# Substitutions in a minibinder against a scarab odorant binding protein

The target is odorant binding protein 25 from the scarab beetle family, Scarabaeidae, and the binder is a helical miniprotein of 70 residues.

Target sequence: MEKIILLMCILSLEDVQAFSSDNQNQAITKCIQKTGVDESIVTRMGVTLDIPDNSVVKKFLACLNKKLGFQNEEGDMLFDNLRGNLVGMSSEEVNSTVSTCKQVKGTNSIENSYLVTKCIFRKIKSIIKLKKRK

Starting binder: SLFKKYYNKAKGYKTEEDQVKLLKKEMTEEEIEQVKEEILNQPPGKSSSAAYYFLYLLLIVQLSIFRSNN

Predicted starting complex, target first:
Amino acid sequence: MEKIILLMCILSLEDVQAFSSDNQNQAITKCIQKTGVDESIVTRMGVTLDIPDNSVVKKFLACLNKKLGFQNEEGDMLFDNLRGNLVGMSSEEVNSTVSTCKQVKGTNSIENSYLVTKCIFRKIKSIIKLKKRK
Amino acid sequence: SLFKKYYNKAKGYKTEEDQVKLLKKEMTEEEIEQVKEEILNQPPGKSSSAAYYFLYLLLIVQLSIFRSNN
């Protein structure tokens, strides 16, 4: 019983990082404030999963990915952390997404953040579309 | 509004997992799309934090799979 309770605490801690909206929402709010990105654009990205080629949006994504631990200070995307946060996807879907999106690389931290996020969102849209086919 | 209805229902649960389970059980695909439209039509600057969280929950529901352990 003690081991089971401890395991639930460990999973909850990892899942708090992966599943908690409070940390994600605070990071979104802070990055909106820091970059000046229009909130309506952020909302639209969340609804459509389309990432516009816009310099302020790219800066917002770099800010967000760093705050969430998906990008380091050198600008490298941290795919081990990303795979832990692809909630609702099977291991096969996560592996496919990471394998595909590892291949994209920009010339700097902001472009890295943009290209990888865009790649992941495209994969998510594809997965959702396949599930709708019944 | 349909967004307010389901957001308030989901708030009644303590964990993200239970919130997703509720929404997966109770929302139709049609209702999910309607809520997305409602969120897009919100005035700028209004209660965006709740909208972001709910969009996140709906994304998980549409993937229709809780992350399984391996």

The site is mostly helical. Target residues Ile28, Val42 and Val47 provide one stretch of nonpolar surface, and Val87, Met89, Ile124, Ile127 and Ile128 another, with polar partners at Asn25, Glu39 and Lys132. The starting binder meets these with its third and fourth helices. All structures here, and all effects on binding, are computed rather than measured.

## Mutant 1: Leu40→Met, Tyr53→Arg, Leu55→Ala

Relative to the starting design, these substitutions are predicted to be detrimental to binding. Binder Leu55 rests against target Gly46 and Val47, which alanine hardly reaches, and Met40 keeps target Val47 but loses Arg44. Arg53 gains contact with target Phe19 and Asn25, but the binder shifts and its Leu59 leaves target Ile124. The lost packing probably outweighs the gain, and the starting design stays.

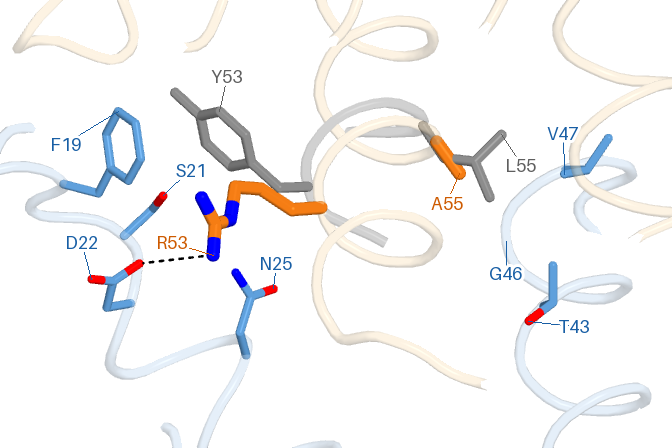
Tyr53→Arg and Leu55→Ala near target Phe19, Asn25, Gly46 and Val47, with old side chains gray, new ones orange and target residues blue. Here and below, any dashes link polar atoms that lie close in one sampled model; the description keeps to bonds found in a majority of the models.

## Mutant 2: Tyr53→Gln, Asn70→Gln

This variant is expected to bind about as well as the start and is not kept. Where tyrosine only grazes target Asn25, Gln53 lies against Ser21 and Asn25 and hydrogen-bonds to Asp22. The binder moves, bringing its Ser64 onto target Gly88 but taking its Leu59 off target Ile124, possibly an even trade. Binder position 70 makes no lasting contact either way.

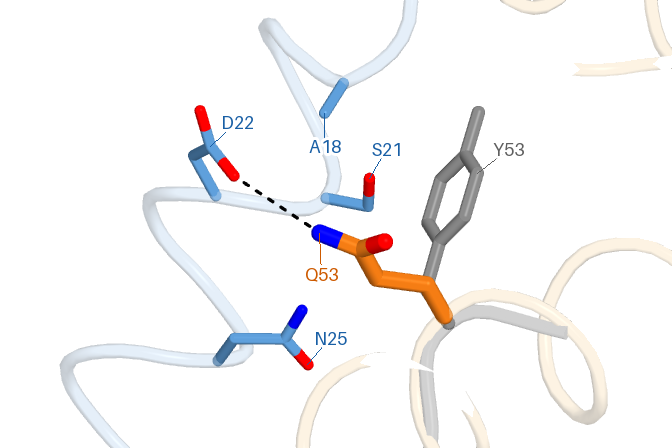
Tyr53→Gln beside target Ser21, Asp22 and Asn25.

## Mutant 3: Ser48→Arg, Ala51→Lys, Ile65→Gly

Predicted affinity goes up with this trio. Binder Ser48 hydrogen-bonds to target Glu39 and Ala51 has no steady partner, whereas Arg48 and Lys51 both form salt bridges to that glutamate. Two long, positive side chains around one carboxylate plausibly explain the gain, since position 65 only brushes target Lys131 before and after. A shift costs binder Glu33 its bridge to target Lys132 and binder Leu59 its contact with target Ile124. All three substitutions are carried forward.

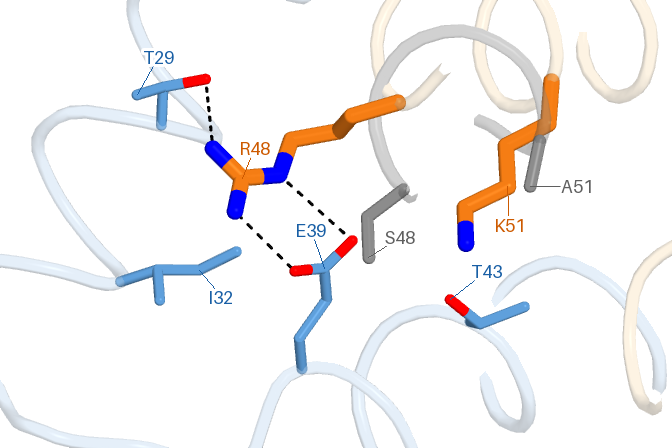
Ser48→Arg and Ala51→Lys with target Thr29, Ile32, Glu39 and Thr43.

## Mutant 4: Thr15→His, Tyr53→His, Ser68→Tyr, Asn70→Trp

With these four in place, modelled binding is about the same as for the best design so far. His53 adds a hydrogen bond to target Ser21, and binder Ser49 gains one to target Asn25, but Tyr68 gives up serine's bond to target Arg133. The new rings at binder positions 15, 68 and 70 find no steady partner. Nothing is kept.

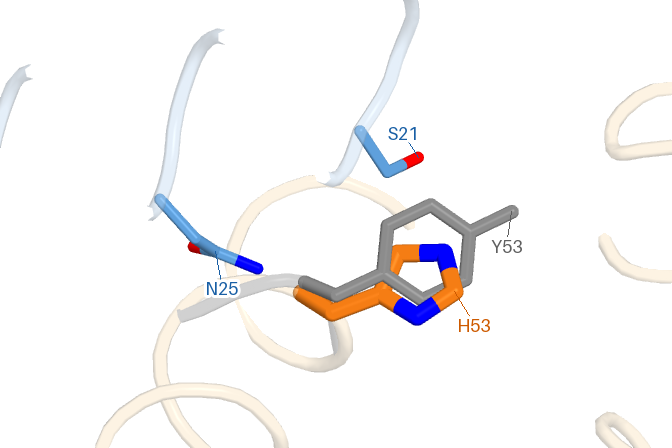
Tyr53→His next to target Ser21 and Asn25.

## Mutant 5: Ser49→Ala, Leu59→Tyr, Leu63→Met, Ser64→Asp

This set is predicted to harm binding and is dropped. The binder shifts, and Ala49 lacks the backbone hydrogen bond that serine makes to target Asn25. Yet Tyr59 gains hydrogen bonds to the backbone of target Gly46 and Val47, Met63 keeps all of leucine's partners, and position 64 stays marginal. The contacts don't readily explain the decline.

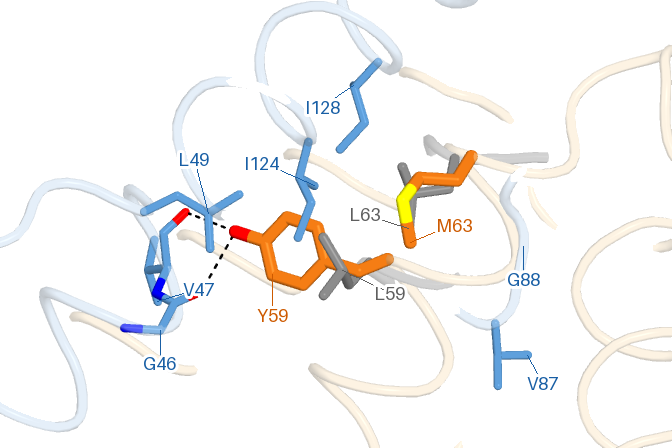
Leu63→Met and Leu59→Tyr among target Gly46, Val47, Leu49, Gly88, Ile124 and Ile128.

## Mutant 6: Lys25→Ser, Tyr52→Phe

The double variant binds about as well in the prediction and is not adopted. Phe52 loses tyrosine's hydrogen bond to target Thr43 but still sits on Ile28, Val42 and Thr43. Because binder position 25 makes no steady contact, this suggests that the hydroxyl at 52 is dispensable.

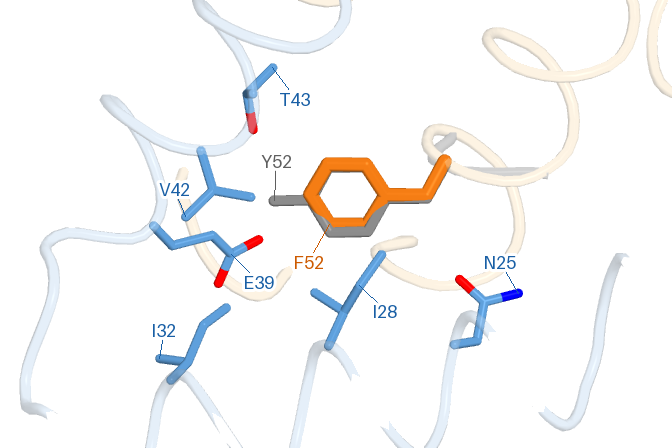
Tyr52→Phe against target Ile28, Val42 and Thr43.

## Mutant 7: Glu29→Leu, Leu40→Asp, Leu63→Met

Predicted affinity falls sharply, and the mutant, which cannot be placed reliably on the target, is discarded. In the best design so far, binder Glu29 touches target Lys132, and binder Leu40 covers target Thr43, Arg44 and Val47. Asp40 is a reasonable suspect, since a short, charged side chain is costly to bury against valine and Met63 preserves its contacts in mutant 5. None of the three is tested alone, though.

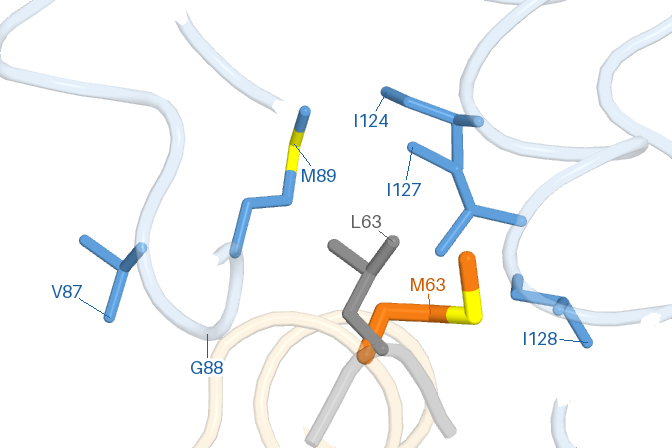
Leu63→Met, with the variant laid onto the earlier design's pose, near target Met89, Ile124, Ile127 and Ile128.

## Mutant 8: Ser49→Asn, Tyr52→Phe, Phe54→Met, Ser64→Gln

With these substitutions, computed binding is stronger than for the best design so far, and all four are carried forward. Asn49 retains the backbone hydrogen bond to target Asn25 and, being larger than serine, also leans against that residue. Phe52 behaves as in mutant 6, position 54 stays off the target, and position 64 still skims target Gly88 and Lys131. Asn49 offers the only visible gain, but the credit belongs to the set.

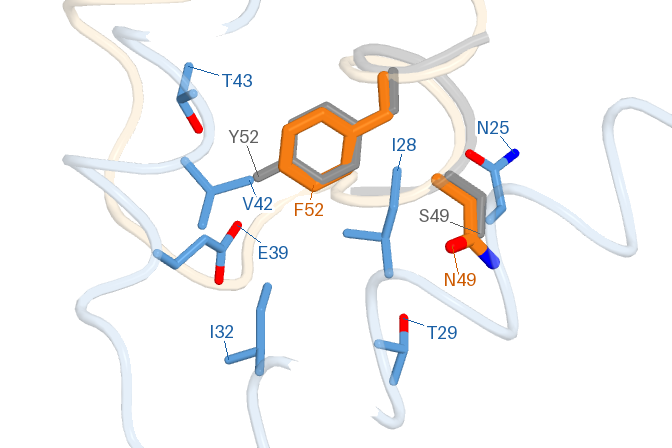
Tyr52→Phe and Ser49→Asn with target Asn25, Ile28, Val42 and Thr43.

## Mutant 9: Pro44→Leu, Tyr53→Ala, Ile60→Met

The combination is expected to be detrimental and is not retained. Binder Pro44 nestles against target Glu39. With leucine that contact disappears, along with the backbone hydrogen bond from neighbouring binder Gly45, so proline's rigid ring may hold this loop in position. Ala53 also loses tyrosine's contact with target Ser21, while Met60 covers target Val87 as isoleucine does.

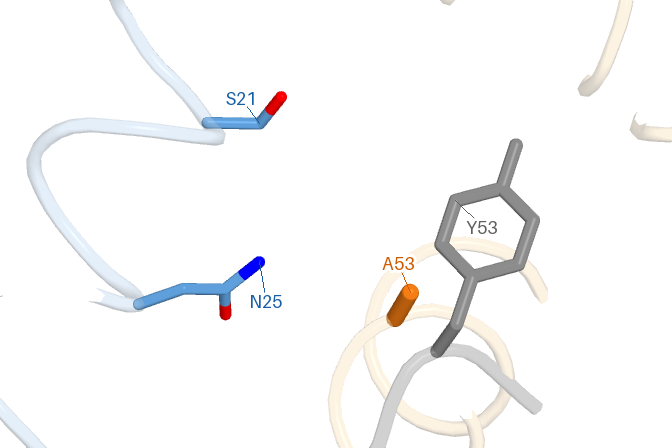
Tyr53→Ala near target Ser21 and Asn25.

## Mutant 10: Pro44→His, Arg48→Lys

This variant is predicted to bind worse and is set aside. His44 meets target Ser40 instead of Glu39, and binder Gly45 again loses its hydrogen bond. Lys48 still touches target Glu39 but forms no salt bridge. Arginine's longer reach and forked tip may matter beyond its charge, although the loop change confounds the comparison.

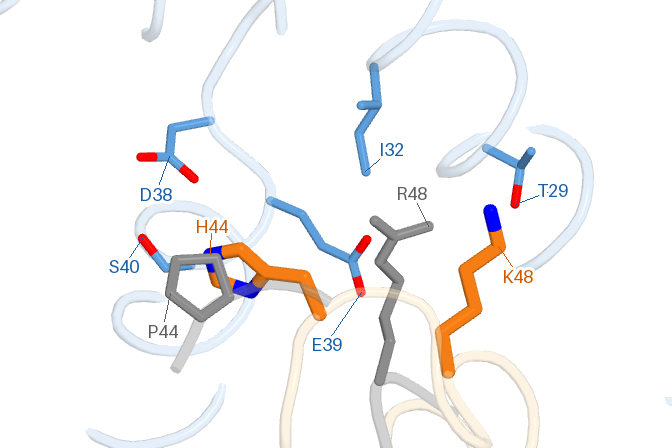
Arg48→Lys and Pro44→His around target Asp38, Glu39 and Ser40.

## Mutant 11: Glu33→Arg, Lys36→Arg, Leu55→Ala, Leu63→Lys

Computed affinity drops steeply, with no dependable bound arrangement, and the mutant is rejected. Lys63 brings a charge to where leucine sits among target Met89, Ile124, Ile127 and Ile128. Binder Glu33, which bridges to target Lys132 again in the best design so far, has its charge reversed, and binder positions 36 and 55 both normally touch target Val47. Any of these disruptions could contribute.

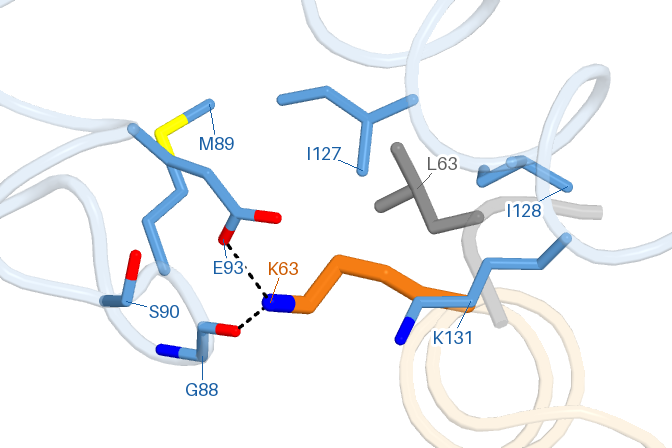
Leu63→Lys with target Gly88, Met89, Ile127, Ile128 and Lys131.

## Mutant 12: Leu40→Glu, Arg48→Ser, Gln62→Leu, Gln64→Leu

With this set, predicted binding is far weaker and the binder's placement is uncertain, so nothing is kept. Ser48 cannot replace arginine's salt bridge to target Glu39, and Glu40 puts an acid where leucine covers target Val47, echoing mutant 7. Both are plausible causes. The effects of replacing binder Gln62, which lies on target Ile128, and the peripheral binder Gln64 cannot be separated from them.

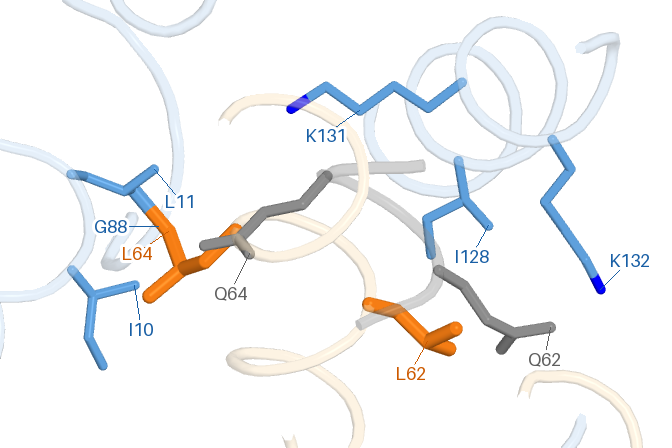
Gln64→Leu and Gln62→Leu with target Gly88, Ile128, Lys131 and Lys132.

## Mutant 13: Lys36→Thr, Ile39→Val

This pair is predicted to be highly detrimental and is discarded. Thr36 still touches target Val47, and binder position 39 remains at the fringe of target Thr43. The only loss is between binder Leu55 and target Gly46. Shorter, beta-branched residues might support the third helix less well, but the contacts don't account for so large a drop.

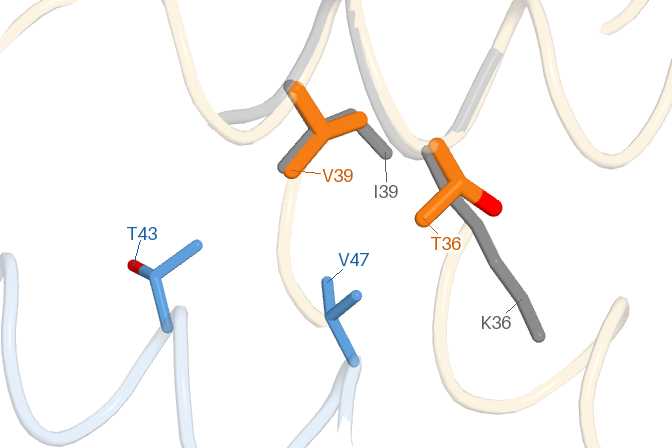
Lys36→Thr and Ile39→Val beside target Thr43 and Val47.

## Mutant 14: Gln42→Met, Tyr53→Gln

This variant is expected to bind better and becomes the best design so far. The benefit looks indirect: binder position 42 has no steady contact, and Gln53 only grazes target Ser21 and Asn25, where tyrosine rests on Ser21. Binder Glu16 now hydrogen-bonds to both the side chain and backbone of that serine, and binder Lys51 bonds to target Thr43. Removing the ring may make room for Glu16, though Gln53 brings no overall gain in mutant 2, so Met42 or the changed background probably matters.

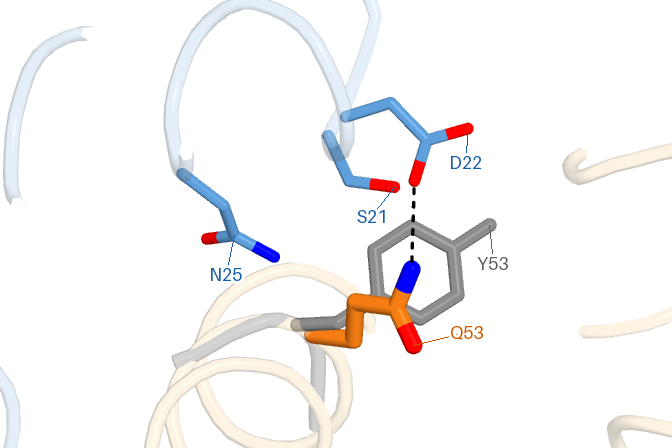
Tyr53→Gln near target Ser21, Asp22 and Asn25.

## Mutant 15: Asn49→Ser, Phe52→Ser, Gln53→Leu

Predicted affinity goes down, and the trio is dropped. Ser52 is too small to replace the ring on target Ile28, Val42 and Thr43, probably a major cost. Ser49 loses the backbone bond to target Asn25, while Leu53 finds target Gln17. Binder Glu16 also loses a bond to target Ser21, and target Glu39 loses both its contact with binder Pro44 and its bridge to binder Lys51.

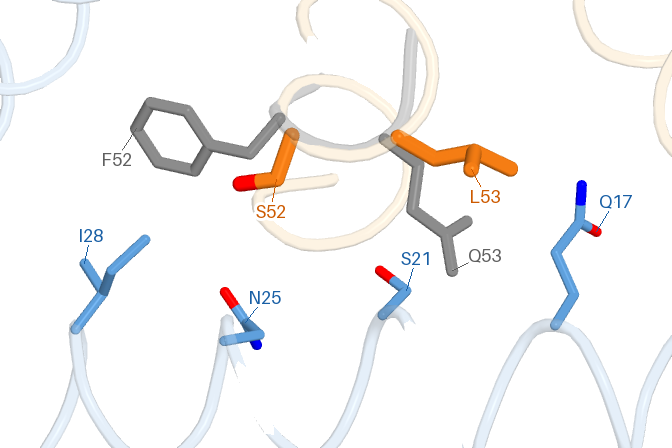
Phe52→Ser and Gln53→Leu, with the old binder laid onto the new pose, near target Gln17, Ser21, Asn25 and Ile28.

## Mutant 16: Lys51→Gln, Leu63→Asn

With both in place, modelled binding is much weaker, and neither is kept. Asn63 preserves the backbone bond to target Lys131 and adds a bond to the backbone of Val87, but abandons Met89, Ile124, Ile127 and Ile128. A hydrogen bond seems poor compensation for that much nonpolar contact. Uncharged Gln51 also forfeits lysine's bonds to target Glu39 and Thr43, and binder Glu16 and Tyr56 let go of target Ser21.

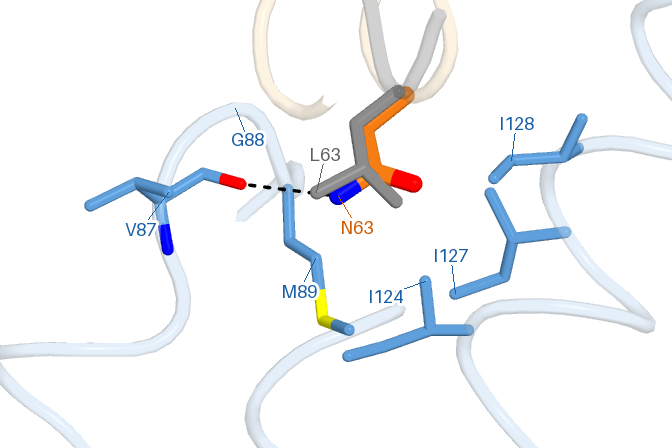
Leu63→Asn among target Val87, Met89, Ile124, Ile127 and Ile128.

## Mutant 17: Gln53→Leu, Gly65→Arg

These substitutions are expected to hurt binding and are not adopted. Leu53 is as marginal as glutamine at target Ser21 and Asn25, and Arg65 has no steady partner. Binder Phe66 and Arg67 pick up target Lys131 and Gly88, respectively, but binder Leu63 loses target Met89 and binder Glu29 stops leaning on target Lys132. Replacing flexible glycine may rearrange the end of the fourth helix.

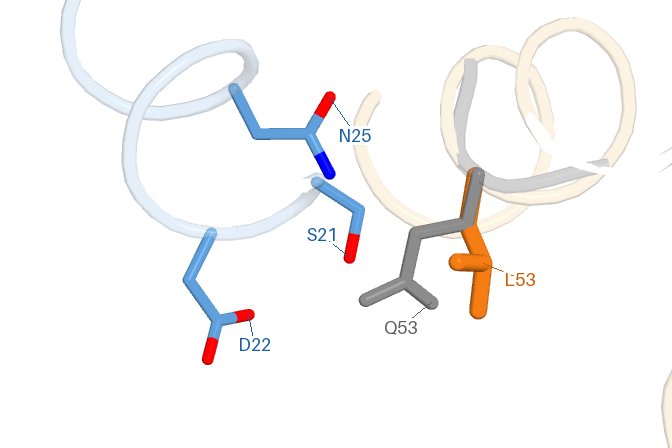
Gln53→Leu beside target Ser21, Asp22 and Asn25.

## Mutant 18: Glu16→Ser, Leu55→Met

This variant binds worse in the prediction and is left behind. The shorter Ser16 loses both of glutamate's hydrogen bonds to target Ser21. Met55 keeps target Gly46 and Val47 and extends to Thr43, but binder Phe52 loses that threonine, perhaps through crowding. Either substitution could be responsible.

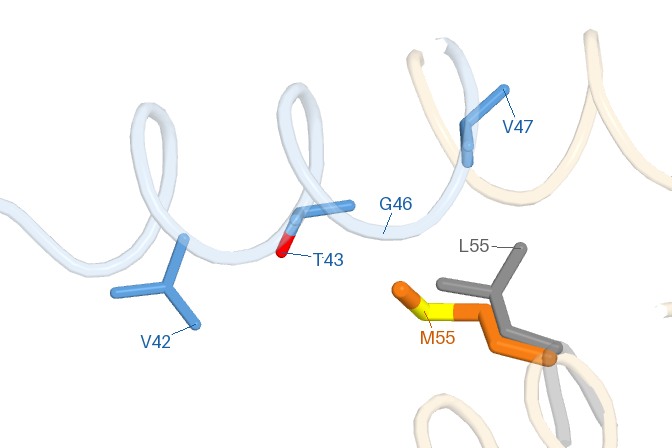
Leu55→Met against target Val42, Thr43, Gly46 and Val47.

## Mutant 19: Glu29→Arg, Arg67→Gln

Predicted affinity stays about level, so the pair is not kept. Arg29 still lies against target Lys132 without glutamate's salt bridge, Gln67 loses a faint contact with target Lys134, and binder Leu59 gains target Leu49. The bridge may be worth little, as is common for exposed ion pairs, or the new packing may offset its loss.

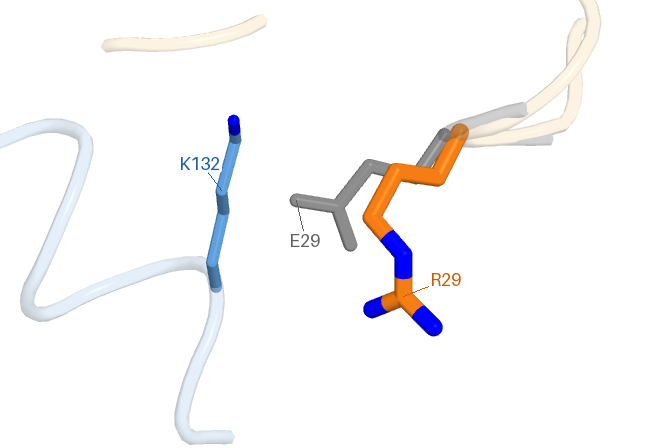
Glu29→Arg next to target Lys132.

## The final design

The overall best is mutant 14, predicted to bind far better than the start, with a confidently modelled interface. It carries Gln42→Met, Ser48→Arg, Ser49→Asn, Ala51→Lys, Tyr52→Phe, Tyr53→Gln, Phe54→Met, Ser64→Gln and Ile65→Gly.

Final binder: SLFKKYYNKAKGYKTEEDQVKLLKKEMTEEEIEQVKEEILNMPPGKSRNAKFQMLYLLLIVQLQGFRSNN

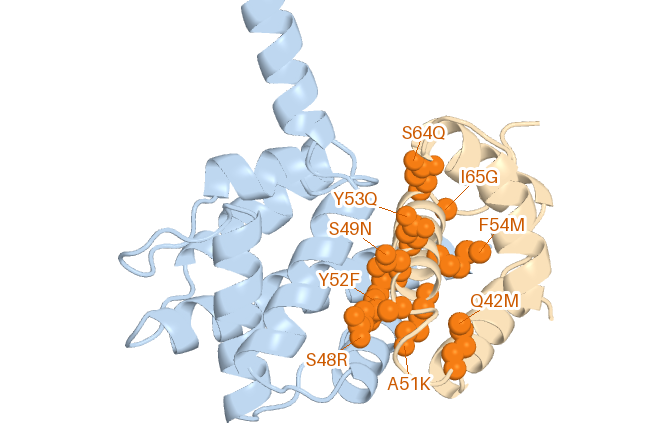
The whole final complex, with the target pale blue, the binder pale orange and side chains that differ from the start as orange spheres.

## What this target wants from a binder

The predictions favor a nonpolar binder face: Leu63 against target Met89, Ile124, Ile127 and Ile128, an aromatic ring at binder position 52 over target Ile28, Val42 and Thr43, and binder Leu40 and Leu55 around target Val47. They also favor surrounding target Glu39 with the binder's positive Arg48 and Lys51 and its Pro44–Gly45 loop. At the polar edge, binder Glu16 has the reach to bond with target Ser21, while the backbone of binder Asn49 holds target Asn25.

Since every mutant combines substitutions, what to avoid is inferred. The predictions disfavor acids at binder position 40, polar or charged residues at 63, small residues at 52 or 55, replacing Pro44, and shortening Lys36 and Ile39 together. They are more tolerant of losing the hydroxyl at 52 or the salt bridge at 29, and of changes at the binder's C-terminal tip.